# A nanobody on a Limosilactobacillus reuteri amidase, swap by swap

The starting design is a 114-residue nanobody (VHH) that sits against the C-terminal part of its target, an N-acetylmuramoyl-L-alanine amidase family protein from Limosilactobacillus reuteri, using both its CDRs and its framework. Nothing here is measured experimentally: all structures and binding effects are computational predictions.

Target sequence: MFGHDGRIVTKVYQWAGTYYYFDPTTYLKVTNKWIDNKYFGPAGQQAISRFERLDNKYYYFDANGAVLNIHDQFKNIDNHTYYFGADGACYTSQFLNKDGKQYYFDNDGIMLTDQEKIIDGKFYHFNVNGEAIQVNDPSEI

Starting nanobody: QVQLQESGGGLVQAGGSLRLSCAASGSITNNNNAGWYRQAPGKQREFVAISKDDLIRYAGSVKGRFTISRDNAKNTVYLQMNSLEPEDTAVYYCNVDKDSRSYWGQGTQVTVSA

A model of the two together, with the target as the first chain:
Amino acid sequence: MFGHDGRIVTKVYQWAGTYYYFDPTTYLKVTNKWIDNKYFGPAGQQAISRFERLDNKYYYFDANGAVLNIHDQFKNIDNHTYYFGADGACYTSQFLNKDGKQYYFDNDGIMLTDQEKIIDGKFYHFNVNGEAIQVNDPSEI
Amino acid sequence: QVQLQESGGGLVQAGGSLRLSCAASGSITNNNNAGWYRQAPGKQREFVAISKDDLIRYAGSVKGRFTISRDNAKNTVYLQMNSLEPEDTAVYYCNVDKDSRSYWGQGTQVTVSA
């Protein structure tokens, strides 16, 4: 890759299994910034095969370093299920109501399954598929 | 990372009592979900009890006989099991939430003989 105007064009450097980007104008390592659909973190490390919390949203970057651009659907990542909303960000610490069923995603975006939880002062049972049933049976008081 | 270790299981006659303990390797607080589950051979794991803050819920089959409690200074969750019946025979598992993750113990066997 080379610059049309004779300047050093965008370079991605690999070091210790991670990638960095150096600004072709300032020659400084890019930090905390999007370059197209890729993100470079506080130490300049490219987000690859991991989640990042950016501007109060939770995004996943694939093995190519590209932000996962899916909408309104579930996705299995590393043996956990996540839900990507209309804006392409994962649900975190919130309920999803979809197709007459209810789900909950924890603070790491992981769908709760096969367990009981107390959320917002209410009792929930989550089945193996993540479907929630609120369990306010009076016999349990 | 939190490790959970159950203890207090064993063999007991019907009508007897056991107290299970679940020691956590890290700090737990009242605002963490903590609970007990059990699994009998050939059956699905079933809920027994859960606690968070001032809220406690029991499965109907154990209500009035079992009591969940905590000692946060010892990072320990308890299950006091009274009036045990053969149907209570199972491996009992502790479950505790911490740092947005759910942790499980290895389980302790409870066997109630007729």

Numbering runs sequentially along each chain, not by an antibody scheme. The binder's Asn33 hydrogen-bonds to the backbone of target Ile118, while its Ile50, Lys52, Leu55 and Arg57 cover the patch formed by target Ile118, Gly121 and Phe123. Binder Asp97 forms a salt bridge with target Lys117, and framework Tyr37 and Arg45 hydrogen-bond to the target backbone at Glu116 and Asp114, respectively.

Each step makes one or more swaps in the binder and is compared with the parent, meaning the best design so far.

## CDR1 and CDR2 around the target's Ile118

Step 1 swaps arginine 57 to asparagine, and the variant is predicted to bind less avidly than the parent. Arg57, in CDR2, rests against target Phe123, whereas the variant has no reliable docked arrangement to inspect. Arginine's long hydrocarbon stem can lie along an aromatic ring, and a short, polar asparagine probably offers too little nonpolar surface.

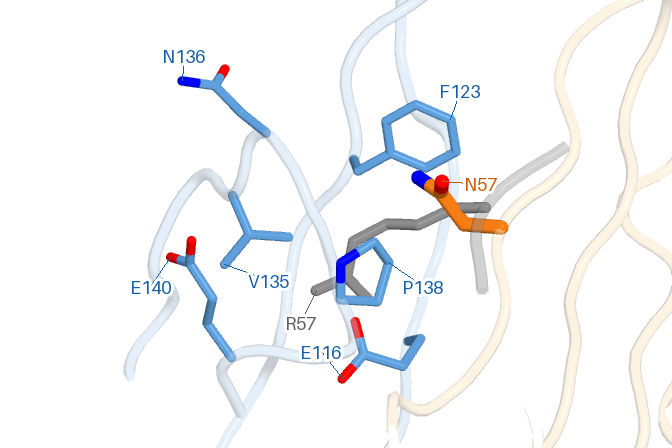
Arginine 57 to asparagine near target Glu116, Phe123 and Pro138, with the old side chain gray, the new one orange and target residues blue. In every panel, a dashed line is a polar contact in that particular model; a bond that most other predictions lack is treated as absent in the text.

In step 2, leucine 55 to proline is predicted to reduce binding. Leu55 lies against target Ile118 and Gly121, and with proline the complex becomes uncertain. Proline is nonpolar too, but it restricts the backbone and lacks an amide hydrogen, so it may distort the CDR2 turn.

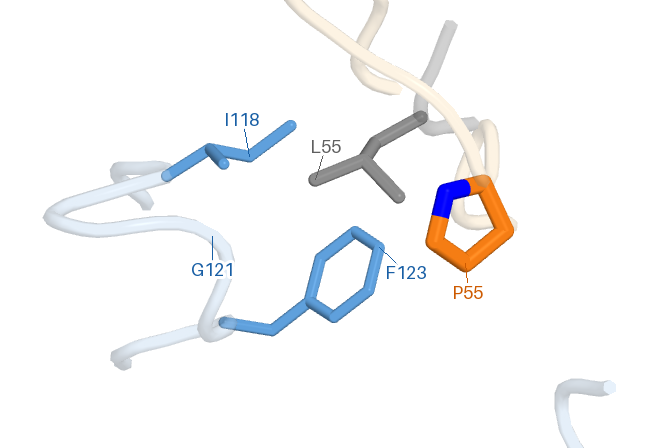
Leucine 55 to proline, overlaid on the parent's pose, with target Ile118, Gly121 and Phe123.

With asparagine 33 to tryptophan, step 3, the binder is expected to hold the target less firmly. Besides its hydrogen bond to Ile118, this CDR1 asparagine leans on target Lys117. The variant finds no convincing placement, plausibly because a bulky indole cannot fit where a small amide approaches the target backbone.

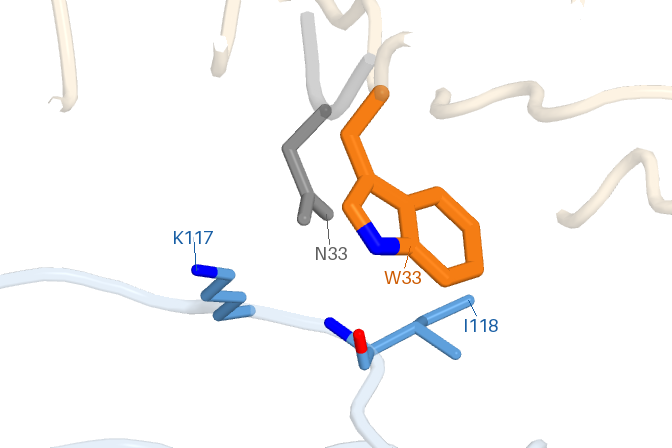
Asparagine 33 to tryptophan beside target Lys117 and Ile118.

Step 4 combines asparagine 33 to serine, lysine 52 to tyrosine, aspartate 99 to glutamate and arginine 101 to lysine. This variant is predicted to bind less avidly than the parent. Asn33 and Lys52 both contact target Ile118, while CDR3's Asp99 and Arg101 only graze target Asp108. Serine might fall short of the strand, or tyrosine crowd it, but without a dependable structure the swaps cannot be separated.

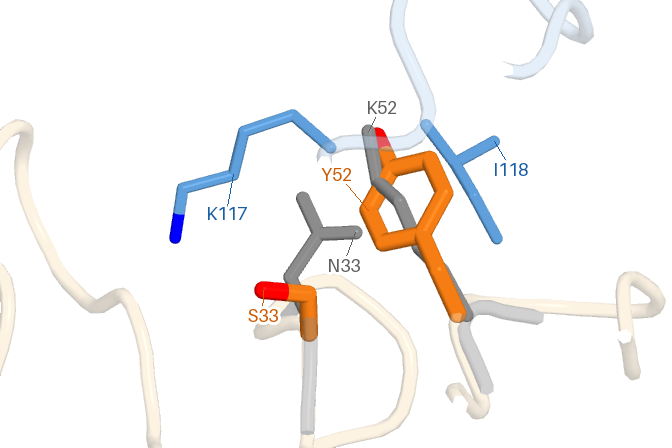
Asparagine 33 to serine and lysine 52 to tyrosine, overlaid on the parent's pose, with target Lys117 and Ile118.

In step 5, leucine 55 to valine is predicted to boost binding. Valine touches the same target residues as leucine, Ile118 and Gly121, so the contacts do not explain the gain. Perhaps a compact side chain fits this turn better, provided it avoids proline's backbone restrictions. The Val55 design becomes the parent.

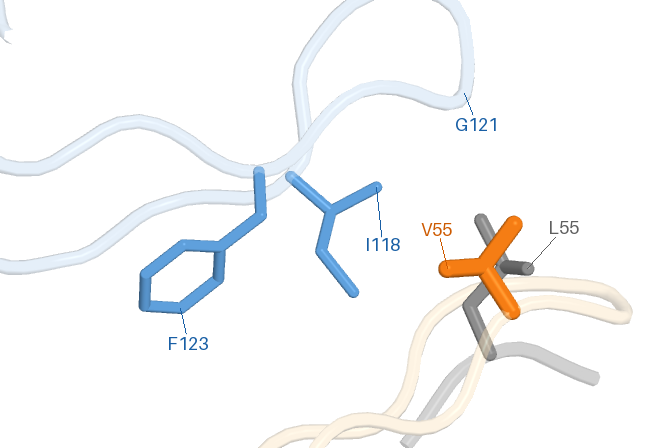
Leucine 55 to valine with target Ile118, Gly121 and Phe123.

## Around the target's Lys117

Step 6 brings asparagine 31 to serine, asparagine 33 to phenylalanine, valine 55 to leucine and lysine 98 to leucine. With these, the binder is predicted to hold the target far less firmly. Asn31 and Lys98 have no lasting target contacts, whereas Asn33 in this parent nestles against both Lys117 and Ile118. The variant's position is unresolved. Returning to leucine undoes a favorable swap, and a ring at 33 is a further suspect, though neither is isolated here.

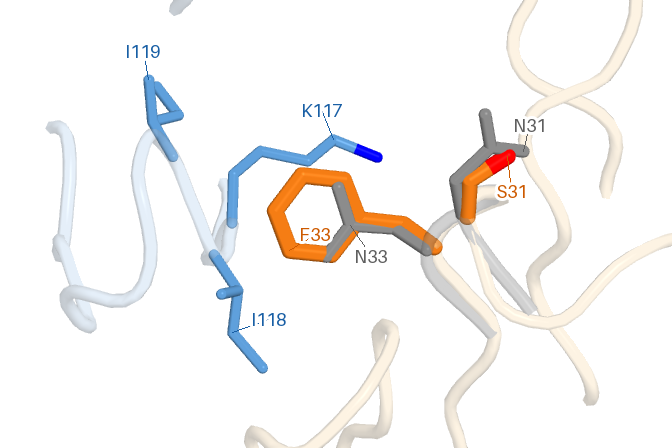
Asparagine 33 to phenylalanine and asparagine 31 to serine, overlaid on the parent's pose, with target Lys117, Ile118 and Ile119.

Step 7 tries asparagine 33 to tryptophan on the Val55 parent, and the variant is expected to bind far less avidly. Again no trustworthy complex replaces the one in which asparagine hydrogen-bonds to target Ile118. The same swap losing in both backgrounds suggests that this spot has little room for a large ring.

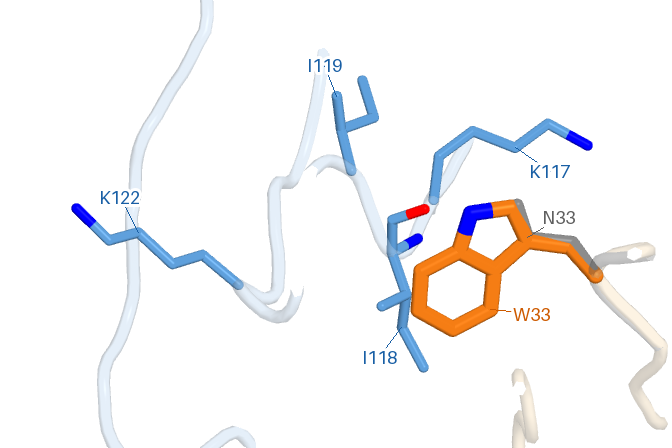
Asparagine 33 to tryptophan, overlaid on the parent's pose, with target Lys117, Ile118, Ile119 and Lys122.

In step 8, asparagine 33 to leucine, arginine 57 to leucine, tyrosine 58 to phenylalanine and serine 100 to isoleucine together are predicted to reduce binding sharply. In the parent, Arg57 meets target Phe123 and Pro138, Tyr58 skims Pro138 and Ser139, and Ser100 sits against Asp106 and Asn107. The variant does not dock convincingly. Greasy side chains at 33 and 100 would face hydrogen-bonding groups they cannot satisfy, which is a possible but unproven cause.

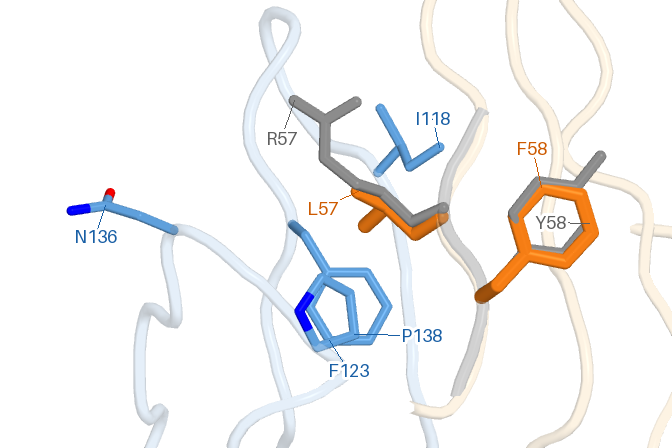
Arginine 57 to leucine and tyrosine 58 to phenylalanine, overlaid on the parent's pose, with target Ile118, Phe123, Asn136 and Pro138.

With aspartate 97 to phenylalanine, step 9, the binder is expected to hold the target much less firmly. This CDR3 aspartate pairs with target Lys117, and without it no credible binding arrangement emerges. Phenylalanine both removes the negative charge and adds bulk, so the lysine is probably left crowded and without its partner.

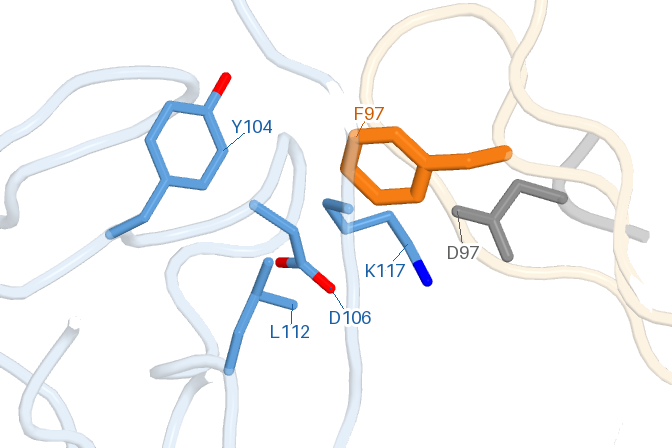
Aspartate 97 to phenylalanine among target Tyr104, Asp106, Leu112 and Lys117.

## The target's short helix and Asp108 loop

Step 10 swaps alanine 59 to threonine, and the variant is predicted to bind about as well as the parent. Alanine brushes target Ser139, and threonine brushes Pro138 as well, both in a short helix. Such glancing contact apparently adds little, and Ala59 stays.

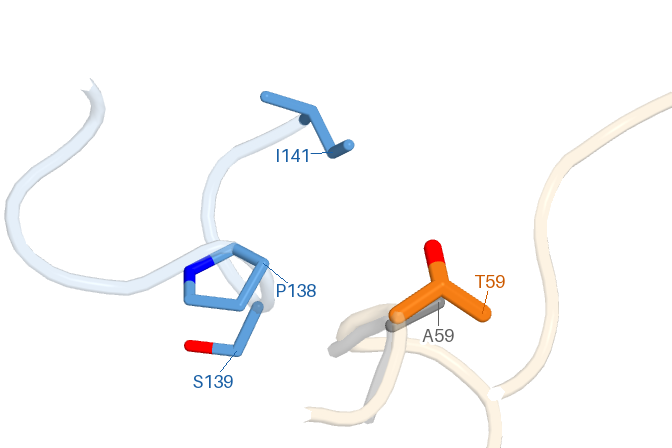
Alanine 59 to threonine near target Pro138, Ser139 and Ile141.

In step 11, arginine 101 to tyrosine is predicted to reduce binding. In this parent, Arg101 forms a salt bridge with Asp108 in a target loop, while tyrosine hardly reaches that residue. Losing the charge pair is the likely cost, since a neutral ring cannot replace it.

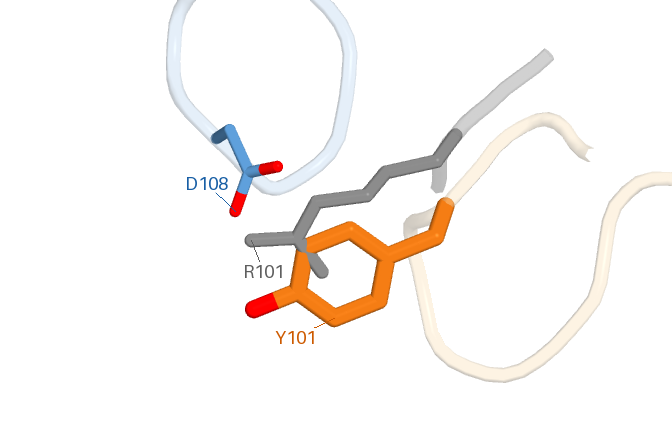
Arginine 101 to tyrosine beside target Asp108.

With arginine 57 to valine, step 12, the binder is expected to hold the target about as firmly. Valine keeps the contacts with target Phe123 and Pro138, so the positive charge looks dispensable. Taken with asparagine's loss in step 1, this suggests that nonpolar surface is what counts here. The parent keeps Arg57.

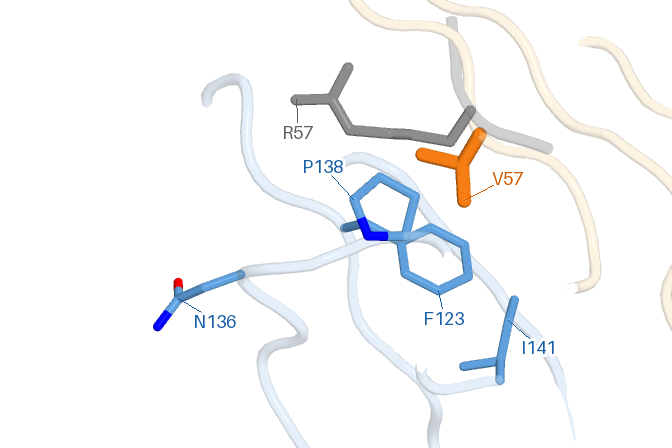
Arginine 57 to valine with target Phe123, Asn136, Pro138 and Ile141.

Step 13 swaps tyrosine 58 to phenylalanine, and the variant is expected to bind about as well as the parent. Tyrosine grazes target Pro138 and Ser139, and phenylalanine just as lightly grazes Asp137 and Pro138. The hydroxyl seems unimportant, making this swap an unlikely cause of the drop in step 8. Tyr58 remains.

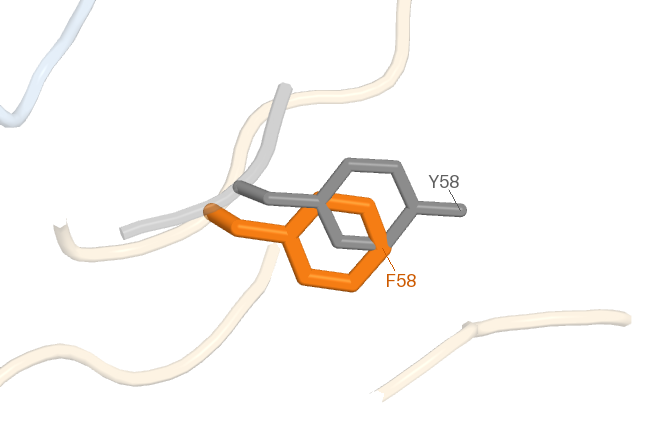
Tyrosine 58 to phenylalanine, with no target residue close enough to be drawn.

## The target's Phe123 patch and the adjoining strand

In step 14, arginine 57 to phenylalanine is predicted to boost binding. The ring keeps target Phe123 and Pro138 and also reaches Ile118, although binder Val55 slips away from target Gly121. A broad nonpolar face seems to span this patch better than valine or arginine's stem can. Phe57 joins Val55 in the new parent.

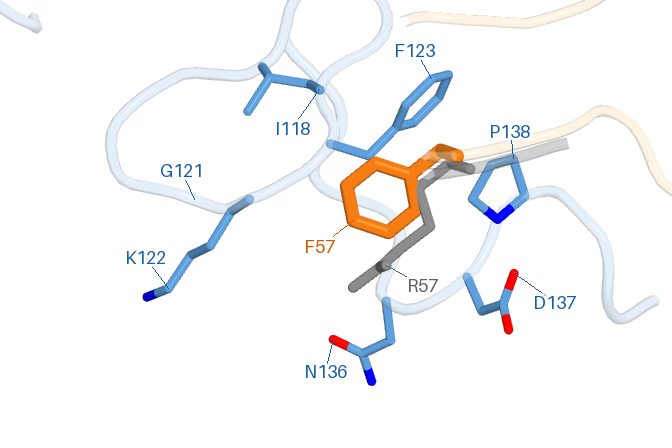
Arginine 57 to phenylalanine among target Ile118, Gly121, Lys122, Phe123 and Pro138.

Step 15 makes asparagine 33 to glutamine, alanine 34 to valine, aspartate 99 to asparagine and serine 102 to asparagine. With these, the binder is predicted to hold the target more firmly. Gln33 retains the Lys117 contact and the hydrogen bond to Ile118, and also bonds to the backbone of target Glu116. Val34 makes no steady contact, and Asn99 and Asn102 only skim target Asp108 and Gln115, respectively.

Elsewhere, binder Ile50 gains contact with target Glu116, and Phe57 with Lys122. Tyr37 and Arg45 lose their hydrogen bonds to the target backbone, and Ser100 leaves target Asn107. Glutamine's longer reach is an appealing explanation, but the gain belongs to the whole set, and all four swaps carry forward.

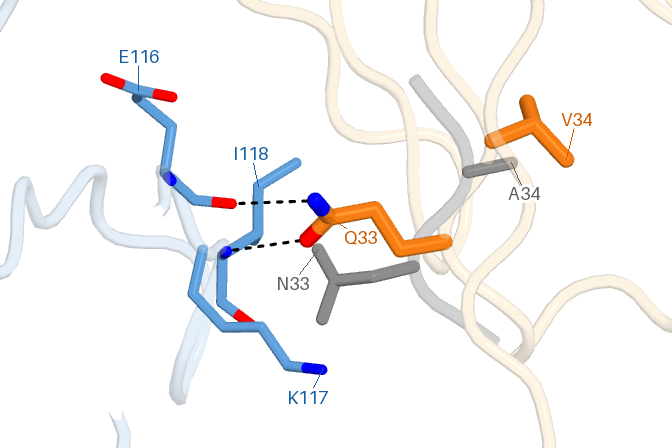
Asparagine 33 to glutamine and alanine 34 to valine beside target Glu116, Lys117 and Ile118.

Step 16 combines glutamine 33 to aspartate, serine 51 to lysine, valine 55 to tyrosine and phenylalanine 57 to glutamine. The variant is predicted to bind far less avidly than the parent. There, Gln33 bonds to the target strand, Ser51 brushes Ile118, Val55 is back against Gly121, and Phe57 covers the nonpolar patch. The variant has no well-defined placement. Aspartate's side chain cannot donate hydrogen bonds as an amide does, and glutamine lacks phenylalanine's nonpolar face, but blame cannot be assigned to any one swap.

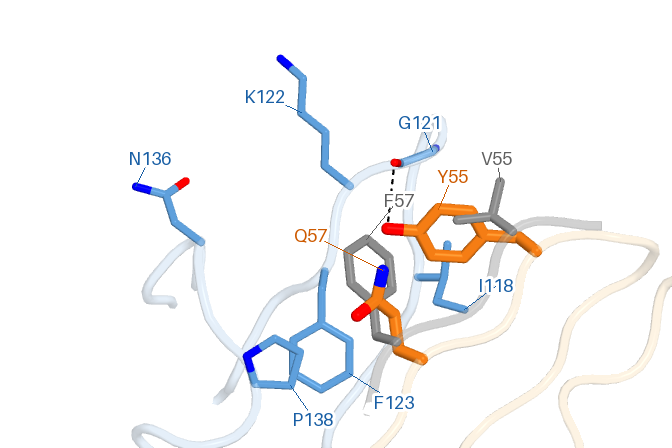
Phenylalanine 57 to glutamine and valine 55 to tyrosine, overlaid on the parent's pose, with target Ile118, Gly121, Lys122, Phe123 and Pro138.

## The interface as a whole

The best design comes from step 15 and differs from the start by Gln33, Val34, Val55, Phe57, Asn99 and Asn102. It is predicted to bind far better than the starting nanobody, though its modelled interface is only moderately certain.

Best design: QVQLQESGGGLVQAGGSLRLSCAASGSITNNNQVGWYRQAPGKQREFVAISKDDVIFYAGSVKGRFTISRDNAKNTVYLQMNSLEPEDTAVYYCNVDKNSRNYWGQGTQVTVSA

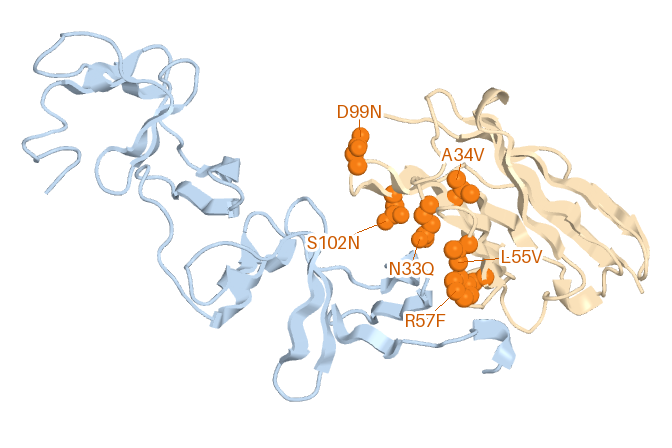
The final complex, with the target pale blue, the binder pale orange and side chains that differ from the start as orange spheres.

The predictions favor a binder that covers the target's Ile118, Phe123 and Pro138 with nonpolar side chains, best achieved here by phenylalanine at 57 alongside Phe47 and Ile50. Beside target Gly121, they favor a compact valine at 55. Position 33 suits an amide that can hydrogen-bond to the strand from Glu116 to Ile118, with glutamine supported only as part of a set.

Around that core, the modelled interface relies on polar partners: binder Asp97 with target Lys117, Lys63 with Asp137 and Ser139, and Tyr37 with Glu116. Arg101 also looks worth keeping near target Asp108, although that salt bridge is not a steady feature of every parent. Positions 58 and 59 tolerate the conservative swaps tried. The predictions argue against bulky rings at 33, proline at 55, a short polar residue at 57, and trading the charges at 97 or 101 for aromatics.